Client: How does a binder cover a helical surface where methionines, leucines and alanines lie among arginines and lysines? That is the problem at this site on a bacterial CBS domain-containing protein.

The target sequence: MLKVHHHMGRLTHSLTAGLGLAEALDRLHQSGLGGLPVLDEQKRLIGFLSEQDCIPSLLTGSYHCDTRTQVEDMMNRTPLSVGPDDSILELARQMADAKPKIYPVLQQGKVIGIISRRQVMQALNQQMKVCQQT

The starting 64-residue minibinder: SADELERAYPNLSGDEVDAFAKEVDKAEEESSGSEEEEERIRQMFKFMLRQIEKFMERLAAANQ

The two are predicted to dock like this:
């Protein structure tokens, strides 16, 4: 049975709304992920920031030397999320037709992990190989 | 596009799907993050998902 919590990654990095662009990029780099959740003080999901979300501000900042841009200025304020008991197959179908490739995993309003398109694909391929051998 | 891939390769074997999954994974790792590249990868993922589902359906039918 393929459930999100069986294949999700740990949440090792996150962002806050007031974090500056440079620090946000450092955390994105350190995480090795293309995006990170933006959390409030109670670890509730308030947004999501991808590397692509930062590009307009990087281009503008380079020309104007403006470094006051914060995560909340760039972030997606209505990010999609999934639950730990959601089906990997249903999530894969959603990912096939939607732009996000990384989803926060919410339990009781708090982020407990991250699941990526790569992890979903690996889970489905692994299951196919198991079934192929039986 | 996923539709173009499916027309060219309508029914991959399990081994071919596994090989393609590795190519998608490599593309994910090597992506520059450009909109064009991300859309291409999403289409490759969509095609792979269709092939996995088709293979699993064929397998289920053969075991019935």
């Amino acid at each position: 049975m393929l459930k999100v919590h069986h294949h999700m990654g740990r949440l090792t990095h996150s962002l806050t709304a007031g974090l500056g662009l440079a620090e946000a990029l450092d955390r994105l780099h350190q995480s090795g992920l293309g995006g990170l959740p933006v959390l409030d003080e109670q670890k509730r999901l308030i947004g999501f920031l991808s590397e692509q979300d930062c590009i307009p501000s990087l281009l503008t900042g380079s020309y104007h030397c403006d470094t006051r841009t914060q995560v909340e200025d760039m972030m997606n304020r209505t990010p999609l999320s999934v639950g730990p008991d959601d089906s990997i197959l249903e999530l894969a179908r959603q990912m096939a037709d939607a732009k996000p490739k990384i989803y926060p995993v919410l339990q009781q309003g708090k982020v407990i992990g991250i699941i990526s398109r790569r992890q979903v694909m690996q889970a489905l391929n692994q299951q196919m190989k198991v079934c192929q051998q039986t | 596009s996923a539709d173009e891939l499916e027309r060219a390769y309508p029914n991959l074997s399990g081994d071919e799907v596994d090989a393609f999954a590795k190519e998608v994974d490599k593309a994910e790792e090597e992506s520059s993050g450009s909109e064009e590249e991300e859309e291409r990868i999403r289409q490759m993922f969509k095609f792979m998902l269709r092939q996995i589902e088709k293979f699993m359906e064929r397998l289920a039918a053969a075991n019935q």

Consultant: It has to accommodate both nonpolar and charged groups. Every structure and outcome here is a computer prediction, not a measurement. Each variant is compared with its parent, the best design so far.

Client: How does predicted affinity change with G33H and F45W?

Consultant: It falls sharply. In helix 3, the binder's F45 nestles among the target's A92, M95, A96, R117, V120 and M121; tryptophan loses M95. Histidine at loop position 33 gives up a backbone hydrogen bond to the target's Q52. Either mutation could be responsible.

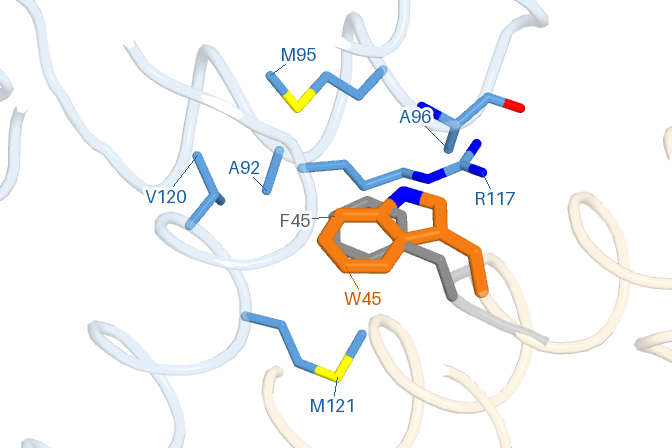
F45W, with the old side chain gray, the new one orange, and target residues including M95, A96 and M121 blue. Each close-up shows one of several predicted models, with close polar atoms joined by dashes; some don't hold up in repeat predictions, and the text doesn't count them.

Client: Is V24E predicted to be better, worse or equivalent?

Consultant: Far worse. This helix 2 valine rests against the target's M121, which glutamate only grazes. A charge probably suits that nonpolar contact poorly.

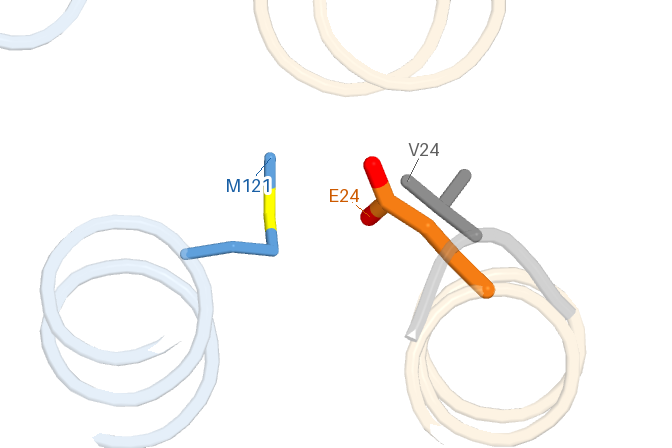
V24E beside the target's M121.

Client: Suppose I claim E28K binds better than the parent. Do you agree?

Consultant: No, it is predicted to bind far worse. The binder's E28 forms a salt bridge with the target's R117 and lies against R118. Lysine may be repelled by both, though the variant's placement is too uncertain to show this.

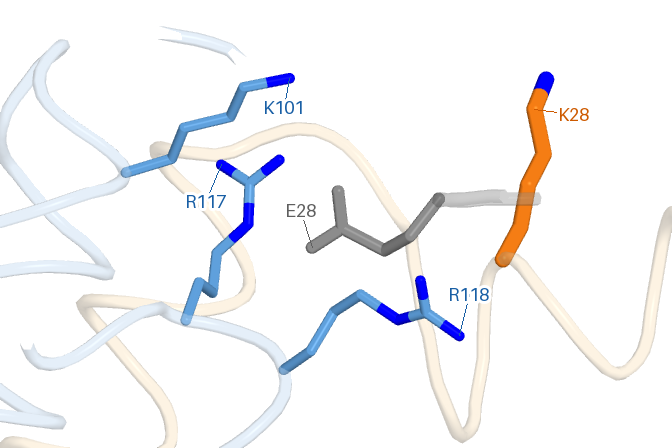
E28K overlaid on the parent's pose, with the target's K101, R117 and R118.

Client: Does G14A bind more tightly than the parent?

Consultant: No, about as tightly, by prediction. Alanine in helix 2 reaches the target's M128 and Q132, which glycine only brushes. Losses elsewhere, including the binder's D15 hydrogen bond to Q132, may offset that.

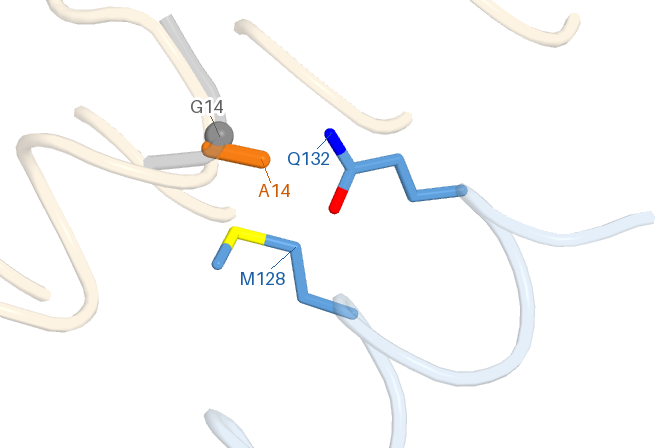
G14A beside the target's M128 and Q132.

Client: What does M48L do to predicted affinity?

Consultant: It rises, and this variant becomes the parent. Both side chains reach from helix 3 to the target's M121, so the contacts don't explain the gain. Perhaps the less flexible leucine costs less to hold in place.

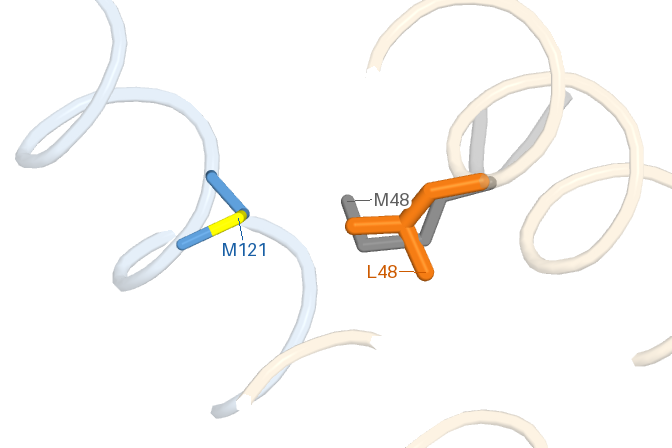
M48L beside the target's M121.

Client: How would you rate D25Y?

Consultant: As a worse binder in the prediction. In helix 2, D25 makes a salt bridge with the target's R118 and a hydrogen bond to Q122. Tyrosine touches both but makes neither bond, apparently a poor exchange.

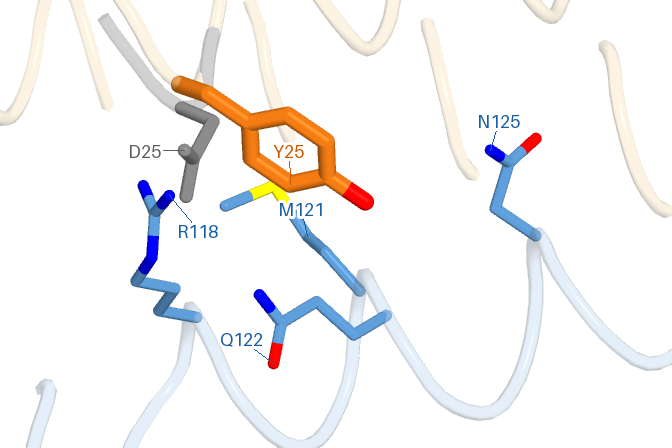
D25Y with the target's R118, M121, Q122 and N125.

Client: I propose that V17G improves binding. Agreed?

Consultant: No, predicted binding is far weaker. The binder's V17 covers the target's M128, while glycine makes no lasting contact. Glycine's flexibility may also loosen helix 2.

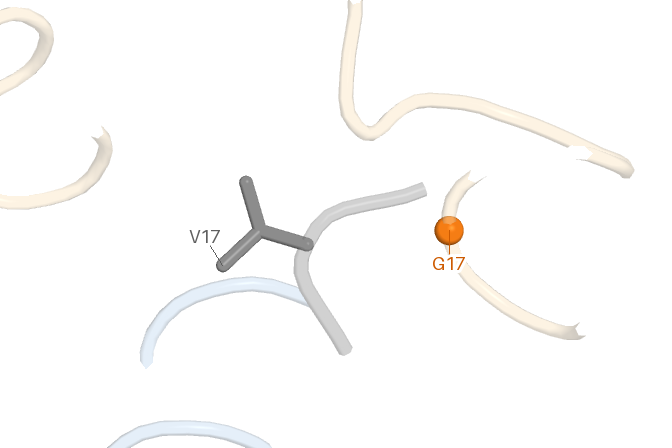
V17G, with the parent overlaid on the variant's pose.

Client: Do E28F and F55L together tighten binding?

Consultant: No, it is predicted to be much looser. Phenylalanine at 28 lies against the target's K101 and R117 but cannot form a salt bridge. Leucine at 55, in helix 3, keeps the target's M128 but loses Q132. Their effects can't be separated.

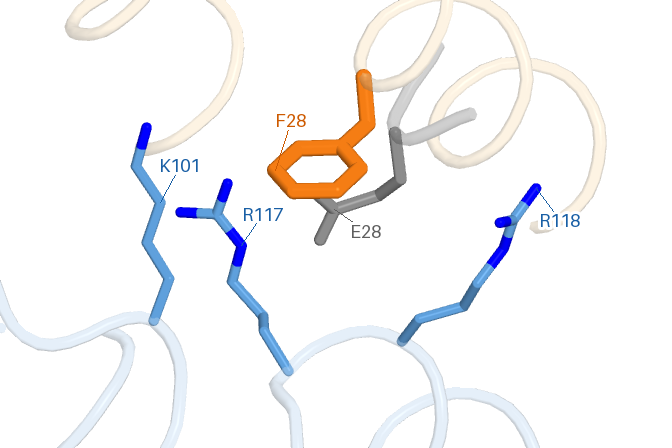
E28F with the target's K101, R117 and R118.

Client: Describe the predicted effect of R42Y with E53K.

Consultant: Computed affinity drops steeply. Both sit in helix 3. Tyrosine preserves arginine's hydrogen bond to the target's A96 backbone, but lysine abandons glutamate's contact with L89 and salt bridge to R93. The binder's K46 also loses its bridge to the target's D97. Disrupted charge pairing is a plausible cause.

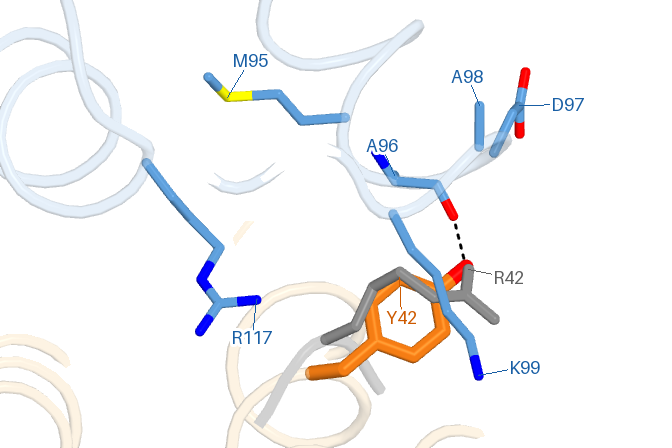
R42Y near the target's A96, D97 and K99.

Client: Is D25Q better, worse or equivalent?

Consultant: Predicted to be worse. Glutamine still touches the target's M121 but loses the bonds to R118 and Q122. Since tyrosine also falls short, the negative charge probably matters here.

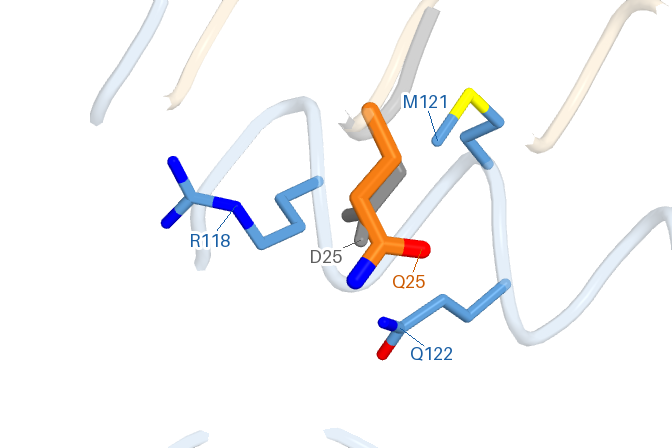
D25Q with the target's R118, M121 and Q122.

Client: Would you agree that E28D with L48Q beats the parent?

Consultant: No, it is expected to bind far worse. Aspartate keeps the salt bridge to the target's R117 but loses R118. Glutamine hydrogen-bonds to the target's M121 backbone, yet puts a polar group against M121 and L124. The shorter acid, the cost of stripping water from the amide, or both may hurt.

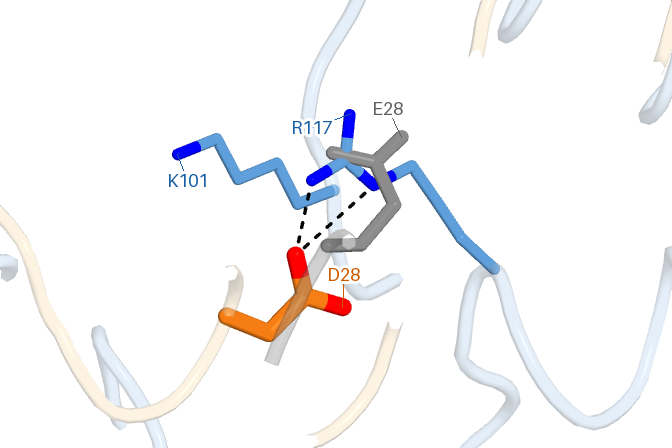
E28D near the target's K101 and R117, with the parent overlaid on the variant's pose.

Client: Does G14E with L49H hold the target more tightly?

Consultant: No, far less tightly in the prediction. Glutamate meets the target's M128 and Q132, and histidine, in helix 3, retains leucine's contacts with A92 and R93. However, the binder's E53 loses its hold on the target's L89 and R93. Histidine may disturb that patch, though neither mutation appears alone.

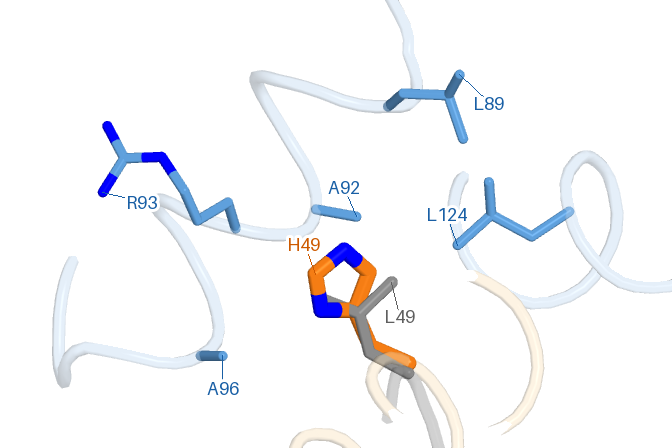
L49H among the target's L89, A92 and R93.

Client: Where does predicted affinity go with A21L?

Consultant: Sharply down. This helix 2 alanine touches the target's N125, and leucine adds M121. But the binder's D25 loses the target's M121 and Q122, and its E28 loses contact with R118, suggesting that the added bulk displaces neighbours.

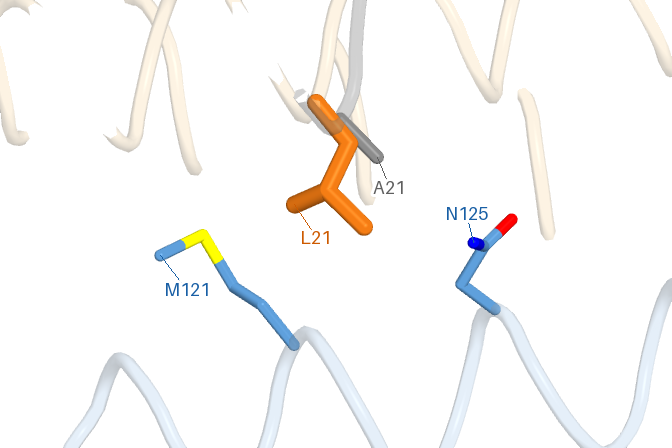
A21L beside the target's M121 and N125.

Client: Evaluate L48W with I52R.

Consultant: A better predicted binder, and the new parent. Tryptophan spreads from the target's M121 onto L124 and N125. One helical turn along, arginine keeps isoleucine's contacts with the target's L124 and M128 while adding hydrogen bonds to Q127 and the L124 backbone. Broader packing and new polar bonds may both help, so the credit belongs to the pair.

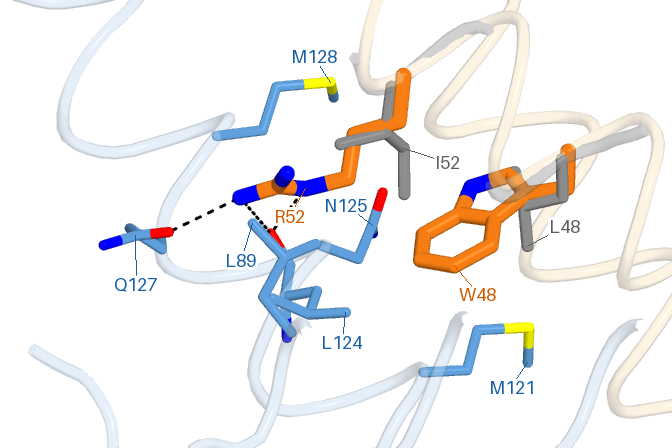
L48W and I52R with the target's M121, L124, N125, Q127 and M128.

Client: Say I claim D18T with F45R binds better. Your verdict?

Consultant: I disagree; predicted binding is far worse. Threonine in helix 2 loses aspartate's bonds to the target's N125 and K129. Arginine at 45 hydrogen-bonds to the target's backbone but sacrifices most of the ring's packing and brings positive charge near the target's R117. Both changes look costly.

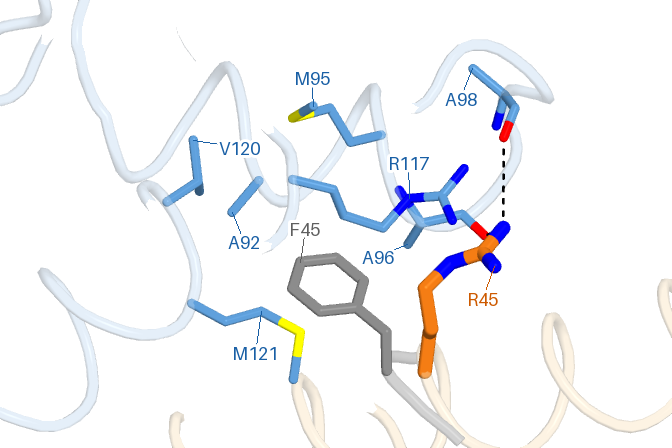
F45R among the target's A96, A98 and R117.

Client: Is binding tighter with R52Y and L59E?

Consultant: No, it is predicted to be about equal, so the parent stays. Tyrosine keeps the packing against the target's L124 and M128 and the Q127 hydrogen bond, though not the backbone bond. Glutamate, late in helix 3, loses leucine's contact with the target's C131. Both may be tolerated, or their effects may cancel.

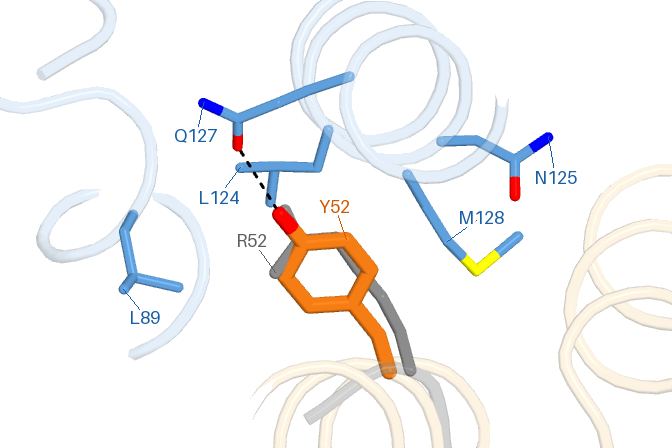
R52Y with the target's L124, Q127 and M128.

Client: How does predicted affinity respond to F55W?

Consultant: It holds roughly steady, and the mutation is not kept. Either ring lies against the target's M128 and Q132. Tryptophan adds a hydrogen bond to Q132, without evident benefit.

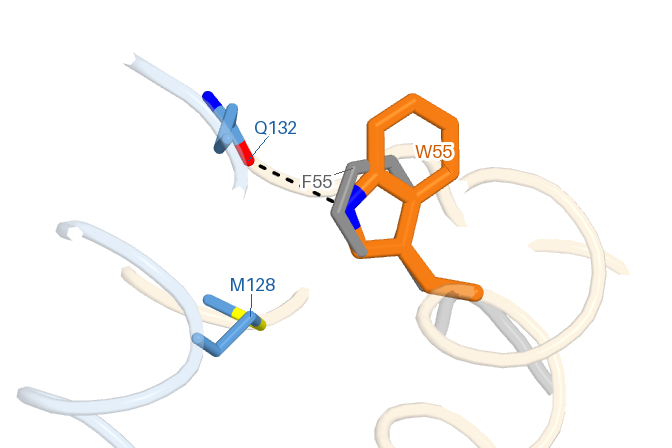
F55W beside the target's M128 and Q132.

Client: Which design is best overall?

Consultant: The one carrying M48W, reached through leucine, and I52R. It is predicted to bind far better than the start, with a confidently modelled interface.

Its sequence: SADELERAYPNLSGDEVDAFAKEVDKAEEESSGSEEEEERIRQMFKFWLRQREKFMERLAAANQ

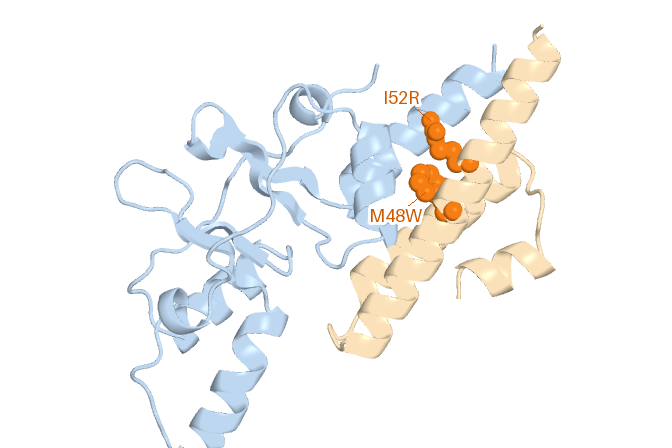
The final complex, with the target pale blue, the binder pale orange, and the changed side chains W48 and R52 as orange spheres.

Client: So what does this target want from a binder?

Consultant: The predictions favor a nonpolar centre bordered by acids. The binder's V17 and V24 cover the target's M128 and M121, and position 21 does better small. Position 48 favors leucine over methionine, and tryptophan paired with R52 does better still. Acids at binder positions 25 and 28 meet the target's R118 and R117.

The binder's F45, L49, D18 and E53 also look worth keeping, although that evidence comes from paired mutations, while position 55 accepts phenylalanine or tryptophan. The predictions argue against removing or reversing those acids, putting polar groups at 24, 45, 48 or 49, and adding contacts at the expense of neighbouring ones.